Scientist: What is the target, and where is its site?

Colleague: It is an HD domain-containing protein from Actinomycetes, possibly just one domain of it. The site is mostly helical, with nonpolar patches beside charged side chains.

Scientist: Here is the target: MDDLVADAAALAENYVAPLGRRWRHVQGVARRALELSVGVRADDAAAVVAAAWLHDVGYAPEIATTGFHPLDGARWLRDQGWPASVVGLVAHHSGARFESVERGLVAELGEFAFADSDLDDLLAAADMTTGPGGERFTLEERLAEIRTRYAPGSVVHRTWLVAERAVGEAVHRAHVRAEVRAERVAQSANG

And the starting binder: MKFTPEERERRATRRAYLQLQIELLRPAIELLEKSGNNSRAVRQFVEDLKEDLRAAERELRELA

Predicted structure:
């Protein structure tokens, strides 16, 4: 677990820390991803926390190519030899599959299989409940912040008009699953 | 103090969640401290996780 996570954190610092608020956001997302990993298998928790550290590396000028950071980050991490599970989580984080449509990059994002897994939901929940400076946000606060920050008609604004429901459902599933895991432990302790 | 059946169930679920959180945080902190990676990012993450651990332990005591 923790060599993967420690390596991810160090790499993210090298490439994301120069970007200011984005570095604080990434740190917050990693912390939140671990928090949401209650009752998750250790290997899976390591993968999603590592992906949380790395999810925005595609913004780094040394890494960016297409200007679509989930794709740019995933391609770079694949070429660096990162595990496919981590790379796939980064490629498809949050609303990436919807943004790829708006950017005309669906085929390119398709280089990375979308697992549509519980871990994809967990990463989306971590990302969507962490503010741009690493603040703890509700989903509603995060969606409002996105709507305010990006001009109507922009790629990101258009993306979230269509992504909001599906990503919100993913966030809800992740929270429900964490609660169910805790309930099962409580019932077993009483049984 | 007495709790309704519903309050007892909510408290038990919260207690279980906190226990799982503690069981996740302690080994994660130990392994990160032993990783040999001394980057500022890892050190800050460890400090953040220790804050989370202390908060979880405090709340668990309050629910005792």
């Amino acid at each position: 677990m923790d060599d993967l996570v420690a390596d991810a954190a160090a790499l993210a610092e090298n490439y994301v820390a120069p970007l200011g608020r984005r570095w604080r956001h990434v740190q917050g997302v990693a912390r939140r991803a671990l928090e949401l990993s209650v009752g998750v298998r250790a290997d899976d928790a390591a993968a999603v926390v590592a992906a949380a550290w790395l999810h925005d590396v595609g913004y780094a000028p040394e890494i960016a190519t297409t200007g679509f950071h989930p794709l740019d980050g995933a391609r770079w991490l694949r070429d660096q030899g990162w595990p496919a599970s981590v790379v796939g989580l980064v490629a498809h984080h949050s609303g990436a599959r919807f943004e790829s449509v708006e950017r005309g990059l669906v085929a390119e994002l398709g280089e990375f299989a979308f697992a549509d897994s519980d871990l994809d939901d967990l990463l989306a929940a971590a990302d969507m409940t962490t503010g741009p400076g690493g603040e703890r946000f509700t989903l509603e606060e995060r969606l409002a912040e996105i709507r305010t920050r990006y001009a109507p008609g922009s790629v990101v604004h258009r993306t979230w008009l269509v992504a909001e429901r599906a990503v919100g459902e993913a966030v809800h599933r992740a929270h429900v699953r964490a609660e169910v895991r805790a309930e099962r432990v409580a019932q077993s302790a009483n049984g | 103090m007495k709790f309704t059946p519903e309050e007892r169930e909510r408290r038990a679920t919260r207690r279980a969640y906190l226990q799982l959180q503690i069981e996740l945080l302690r080994p994660a902190i130990e392994l990160l401290e032993k990783s040999g990676n001394n980057s500022r990012a890892v050190r800050q993450f460890v400090e953040d996780l220790k804050e989370d651990l202390r908060a979880a332990e405090r709340e668990l005591r309050e629910l005792a």

How does it sit?

Colleague: Every structure and outcome here is computed, and none is measured. The binder's first helix runs past the target's Ala182, Val38, Leu34 and Val5, while its second meets Glu13, Trp53 and Arg31. Each mutant is made from the best design so far, the reference, and compared with it.

Scientist: What does A41I do?

Colleague: Predicted affinity falls sharply. The binder's Ala41, in its second helix, nestles against the target's Ala9, Glu13 and Trp23, and its backbone hydrogen-bonds to Glu13. The mutant has no reliable placement, suggesting that isoleucine is too bulky for so close an approach.

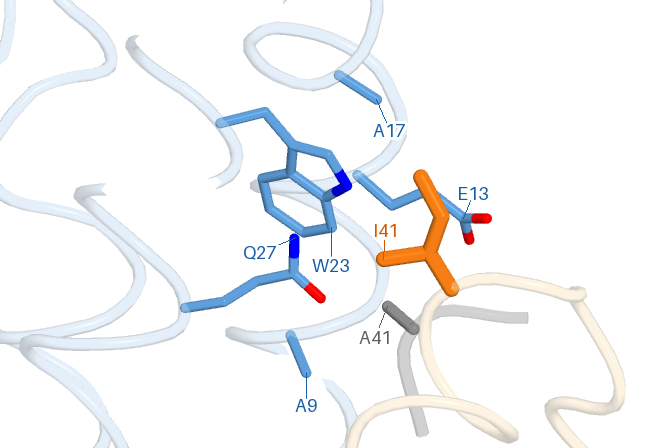
A41I near the target's Ala9, Glu13 and Trp23, with the old side chain gray, the new one orange and target residues blue. Each close-up shows one of several predicted models, with close polar atoms joined by dashes; the text goes by what most predictions agree on, which may be fewer bonds.

Scientist: And L32I, in the first helix?

Colleague: It is predicted to be strongly deleterious. Leucine rests on the target's Val5 and Ala6, but with isoleucine the complex becomes uncertain. Both are nonpolar and equal in size, so branching nearer the backbone may spoil the fit or the helix.

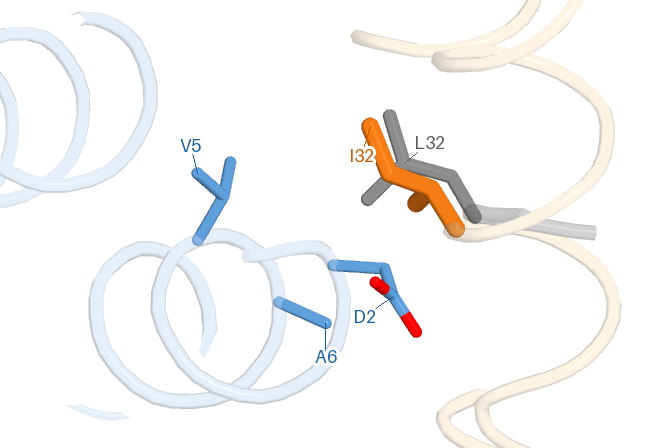
L32I beside the target's Val5 and Ala6.

Scientist: What about Q21K+N37H+F45I?

Colleague: Computed binding goes down steeply, with no dependable arrangement. In the reference, Gln21 touches the target's Val38, the loop residue Asn37 hydrogen-bonds to the backbone of the target's Ala6, and Phe45 lies against the target's Ala30, Arg31, Val49 and Trp53. Any of these replacements could be responsible.

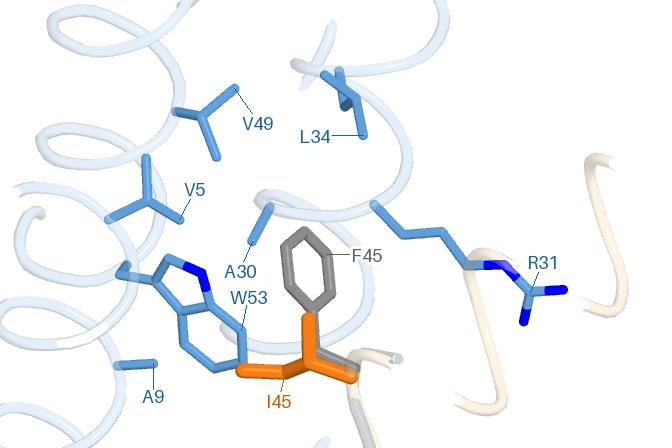
F45I overlaid on the reference pose, among the target's Ala30, Arg31, Val49 and Trp53.

Scientist: How does D52E fare?

Colleague: Predicted affinity falls a long way. Asp52, on the binder's second helix, forms a salt bridge with the target's Arg31. Glutamate keeps the charge yet yields no trustworthy model, so perhaps the bridge depends on aspartate's shorter reach.

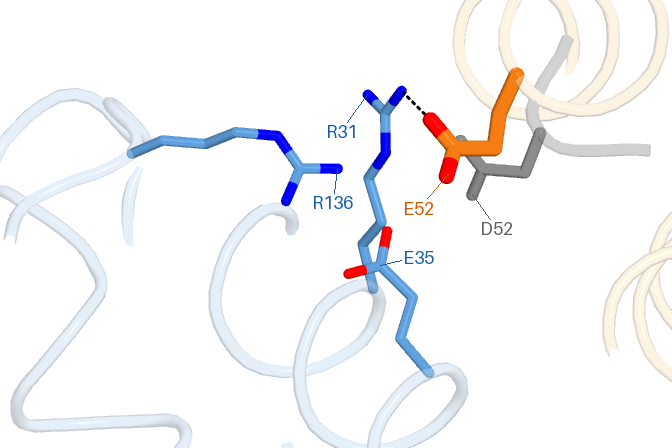
D52E near the target's Arg31 and Glu35.

Scientist: What happens with Y17Q?

Colleague: Computed binding goes down. The first-helix tyrosine covers the target's Val38 and Ala182, whereas glutamine only grazes Glu179 and Ala182. Neighboring contacts shift too, with the binder's Ala16 leaving the target's Val185. A broad ring probably suits this nonpolar patch better than an amide.

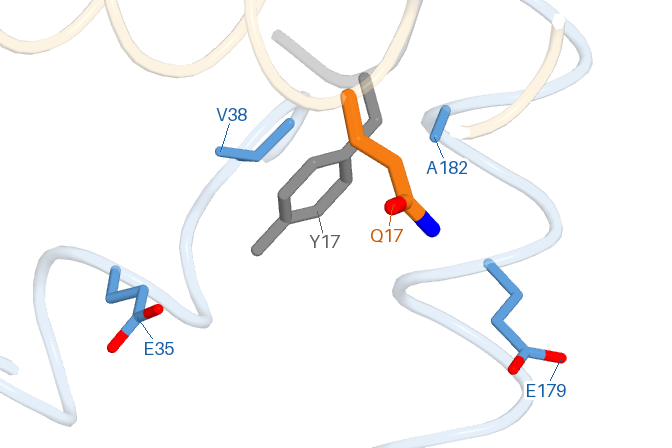
Y17Q with the target's Val38, Glu179 and Ala182.

Scientist: And D52Y?

Colleague: This replacement is predicted to be highly deleterious, leaving the binder's position unresolved. Tyrosine cannot form the salt bridge to the target's Arg31. Together with the glutamate result, that suggests both size and charge matter here.

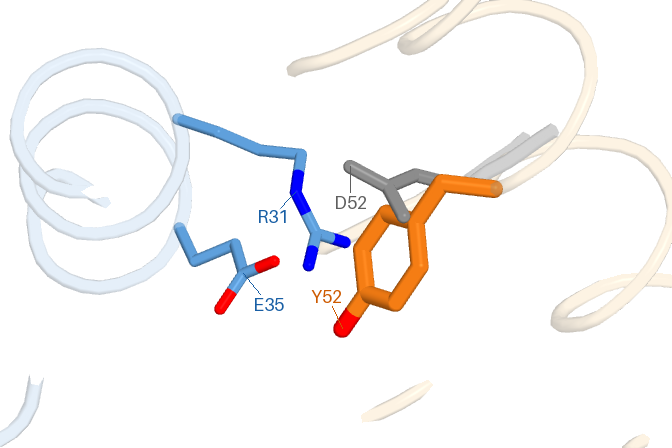
D52Y beside the target's Arg31 and Glu35.

Scientist: What does L24E do?

Colleague: Predicted affinity falls heavily. Leu24, in the binder's first helix, sits against the target's Leu34 and Ser37, and no convincing complex emerges with glutamate. Pressing a carboxylate against leucine would probably cost it water without supplying a compensating partner.

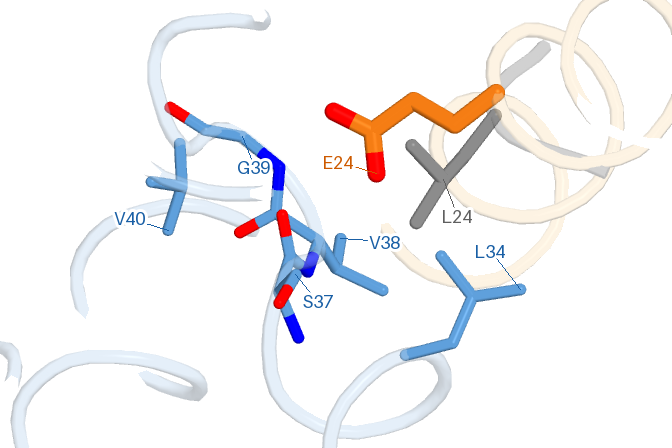
L24E overlaid on the reference pose, near the target's Leu34, Ser37 and Val38.

Scientist: How about Q21Y?

Colleague: Computed binding goes up, and this mutant becomes the reference. Glutamine touches only the target's Val38, while tyrosine extends over Glu35 as well, plausibly burying more surface. The binder's Leu24 also moves from the target's Ser37 to Val38, and its Arg40 stops packing against the target's Glu13.

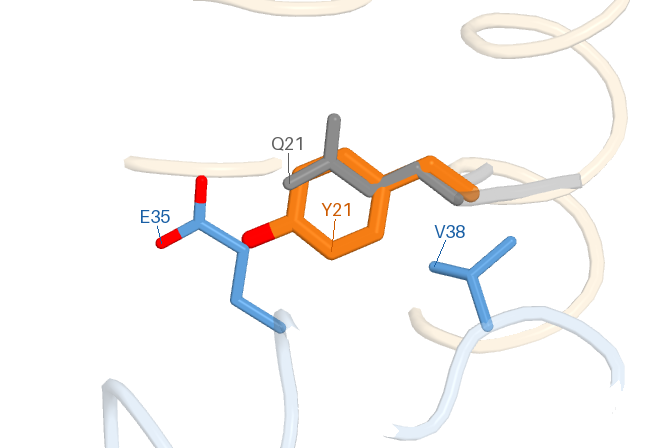
Q21Y with the target's Glu35 and Val38.

Scientist: What about F45L?

Colleague: There is a large fall in predicted affinity. In the current reference, the second-helix phenylalanine contacts the target's Ala30, Arg31 and Trp53. With leucine the binder cannot be placed reliably. Being nonpolar seems insufficient, and the ring's size and flat shape may be needed.

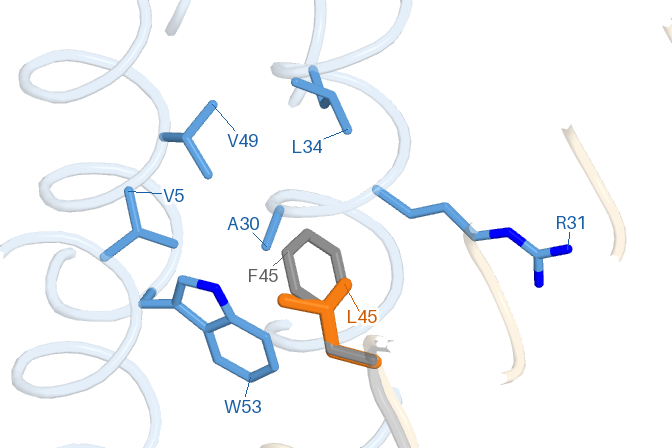
F45L overlaid on the reference pose, among the target's Ala30, Arg31 and Trp53.

Scientist: And A16G+Y17R+Y21Q, all in the first helix?

Colleague: The combination is predicted to be deleterious. Glycine only brushes the target's Val185 and Ala186, where alanine rests firmly. Arginine keeps the target's Ala182 and gains a salt bridge to Glu179, but leaves Val38. Glutamine gives up the target's Glu35, undoing the earlier replacement. The new bridge apparently cannot offset the lost packing, though the separate effects are unknown.

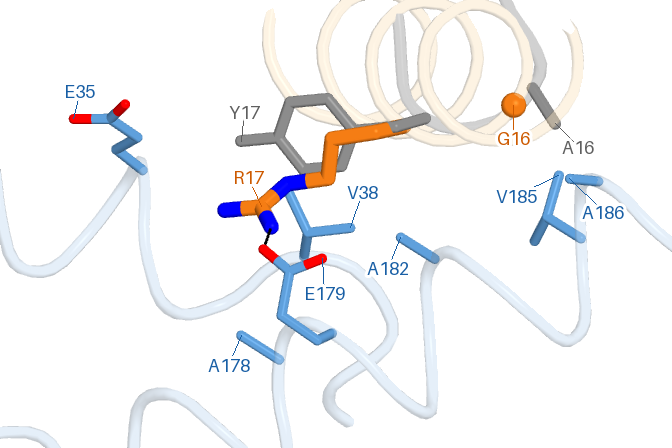
A16G and Y17R near the target's Val38, Glu179, Ala182 and Val185.

Scientist: What comes of L20Y+L31N+D48W?

Colleague: Computed binding goes down greatly, and the arrangement is uncertain. In the reference, Leu20 contacts the target's Val38 and Val185, Leu31 touches the target's Asp2, and Asp48 holds the target's Arg31 through a salt bridge and a backbone hydrogen bond. Crowding by the new rings is possible, but no single replacement can be blamed.

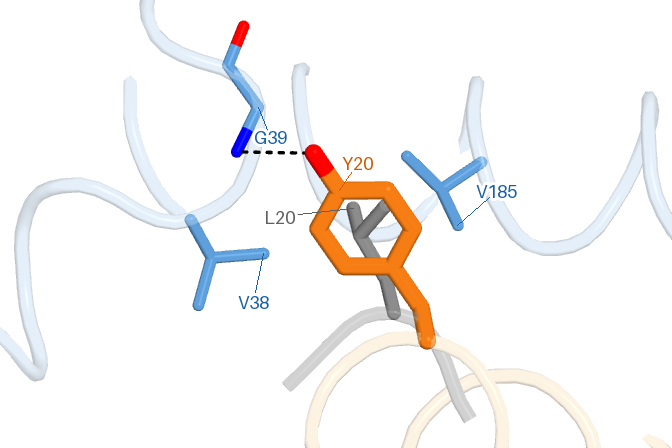
L20Y beside the target's Val38 and Val185.

Scientist: What does L20R do?

Colleague: Predicted affinity rises, making this the new reference. Like leucine, arginine lies against the target's Val38 and Val185, presumably using its hydrocarbon stem. Elsewhere, the binder's Asn37 gains a hydrogen bond to the target's Asp7, while its Glu51 loses a salt bridge to the target's Arg31. These contacts do not clearly explain the gain.

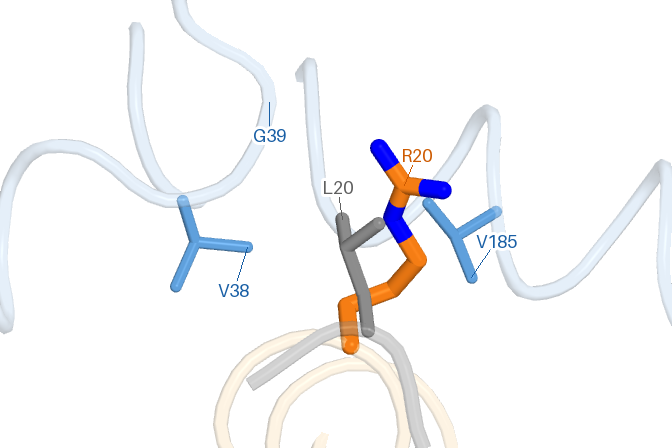
L20R with the target's Val38 and Val185.

Scientist: And V42R?

Colleague: It is predicted to be severely deleterious. Val42, early in the binder's second helix, sits on the target's Ala6, and the arginine mutant has no credible placement. A long, charged side chain probably lacks room there.

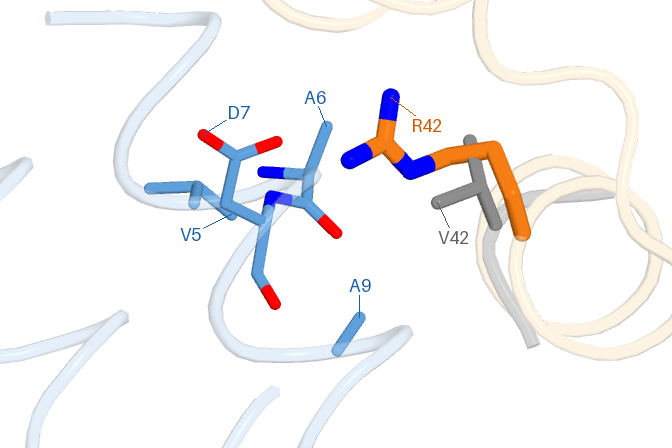
V42R overlaid on the reference pose, near the target's Ala6 and Ala9.

Scientist: How does Y17F+P27A+A28M fare?

Colleague: It is predicted to be beneficial, and all three replacements enter the reference. Phenylalanine keeps the target's Val38 and Ala182, but loses tyrosine's contact with Ala178 and its hydrogen bond to the Glu35 backbone. Methionine reaches the target's Val5 and Leu34, where alanine makes no lasting contact. The binder's position 27 stays off the target, though removing proline may steady the first helix. Meanwhile, the binder's Arg20 leaves the target's Val38, and the hydrogen bond to the target's Asp7 disappears. Added packing is a plausible cause, but the credit cannot be divided.

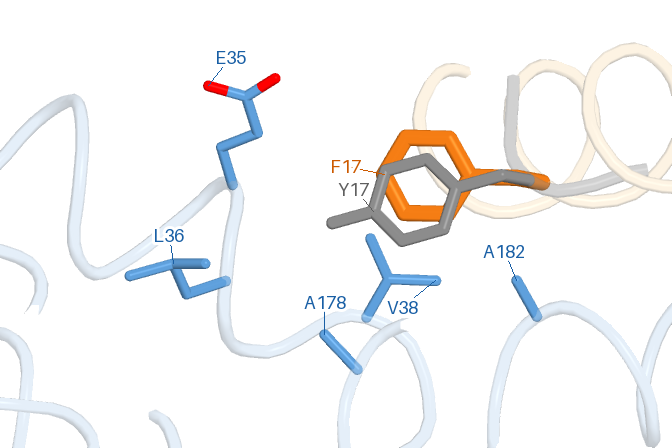
Y17F near the target's Glu35, Val38 and Ala182.

Scientist: What about R20A?

Colleague: It is predicted to be about neutral, so arginine stays. Both side chains touch the target's Val185, with small contact shifts nearby. In this reference, arginine's length and charge appear dispensable.

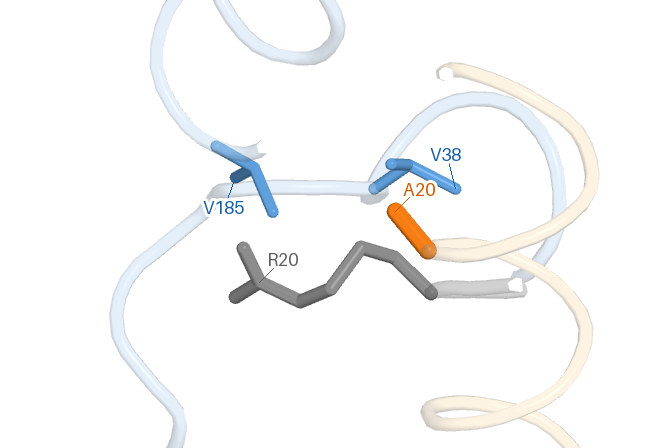
R20A beside the target's Val38 and Val185.

Scientist: And R20F+S35K+S39F?

Colleague: Predicted affinity falls markedly. Phe20 still touches the target's Val185. In the binder's loop, Lys35 packs against the target's Ala6 and forms a salt bridge to Asp7, where serine makes only glancing contacts, and Phe39 meets the target's Glu13 instead of Ala10. However, the binder loses Asn37's hydrogen bond and Val42's packing at the target's Ala6, plus Ala41's contact with the target's Ala9. The bulkier loop may be pushing this region away, though no replacement is isolated.

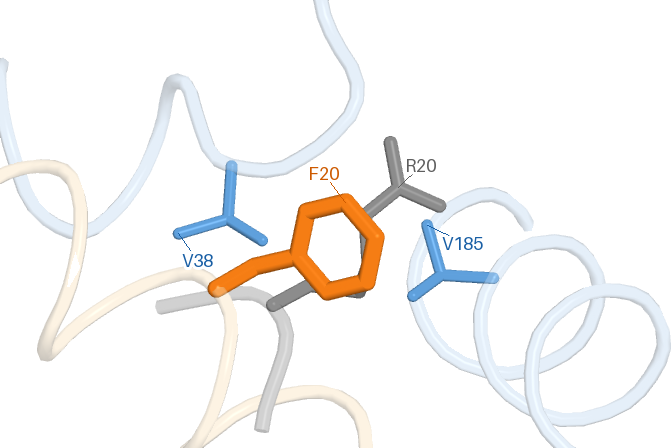
R20F near the target's Val38 and Val185.

Scientist: What happens with E23G+D48L+R58K?

Colleague: Computed binding stays about level, and the reference is kept. The binder's positions 23 and 58 have no lasting target contact before or after. Leu48 gives up aspartate's salt bridge and hydrogen bond to the target's Arg31, and packs against Gln27 and Arg31 instead. That packing may compensate for the lost polar contacts.

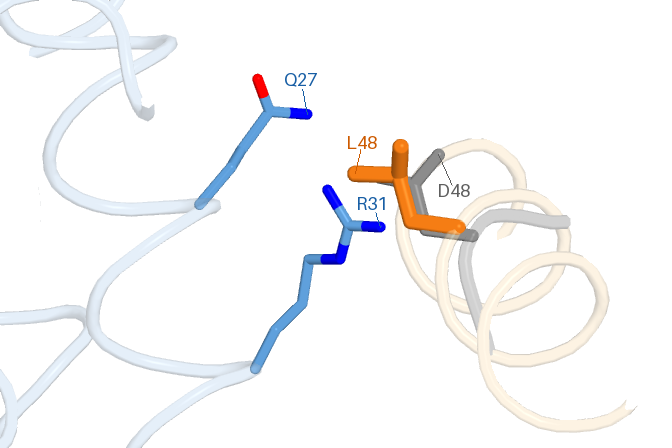
D48L with the target's Gln27 and Arg31.

Scientist: And L32K+V42F+E51Q?

Colleague: Computed binding goes down substantially. Lysine loses leucine's hold on the target's Val5 and Ala6, while phenylalanine still touches Ala6, as valine does. Glutamine drops glutamate's faint contact with the target's Arg31, and the binder's Asp48 loses its salt bridge there. Lost nonpolar packing and crowding are both plausible, but cannot be separated.

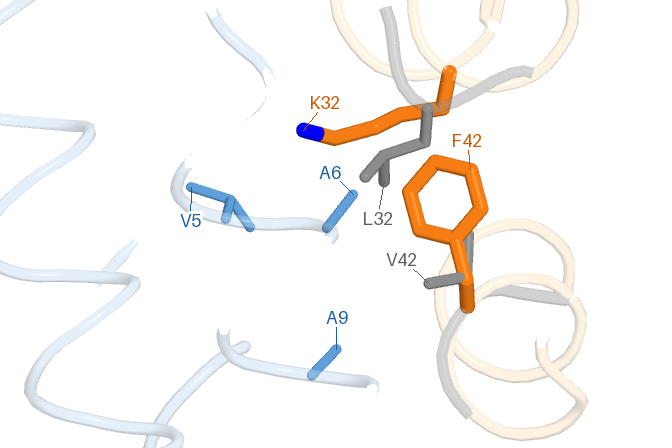
L32K and V42F near the target's Val5, Ala6 and Ala9.

Scientist: Which design is best overall?

Colleague: The one carrying Y17F+L20R+Q21Y+P27A+A28M, all in the first helix. Its predicted affinity is far above the start's, and its interface is modelled with confidence.

Its sequence is: MKFTPEERERRATRRAFLQRYIELLRAMIELLEKSGNNSRAVRQFVEDLKEDLRAAERELRELA

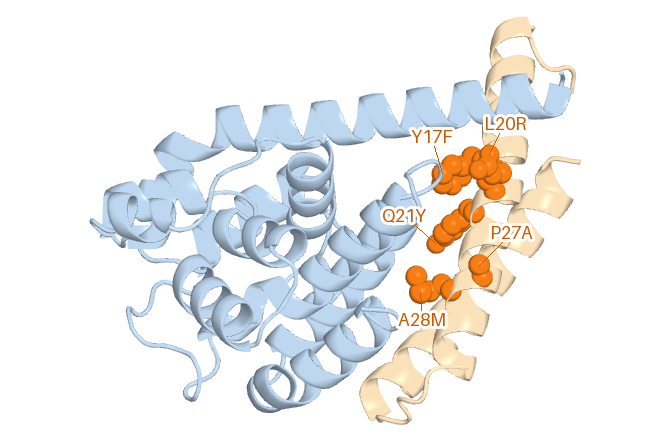
The final complex, with the target pale blue, the binder pale orange and side chains that differ from the start as orange spheres.

Scientist: So what does this target want from a binder?

Colleague: The predictions favor a largely nonpolar first-helix face: aromatic rings at binder positions 17 and 21 around the target's Val38, Leu24 against the target's Leu34, and Leu32 against its Val5 and Ala6. The binder's Met28 extends that face, though its own contribution is unproven, and position 20 accepts arginine or alanine.

On the binder's second helix, they favor small Ala41, compact Val42, Phe45 against the target's Trp53, and Asp52 paired with the target's Arg31. The salt bridge from the binder's Asp48 seems less essential. The loop is best left as it is, with Asn37 bonding to the backbone of the target's Ala6.

They argue against bulk at binder positions 41 and 42, charge at 24, and trading snug packing for a new salt bridge. Even similar side chains are poor substitutes at 32, 45 and 52, where exact shape appears to matter.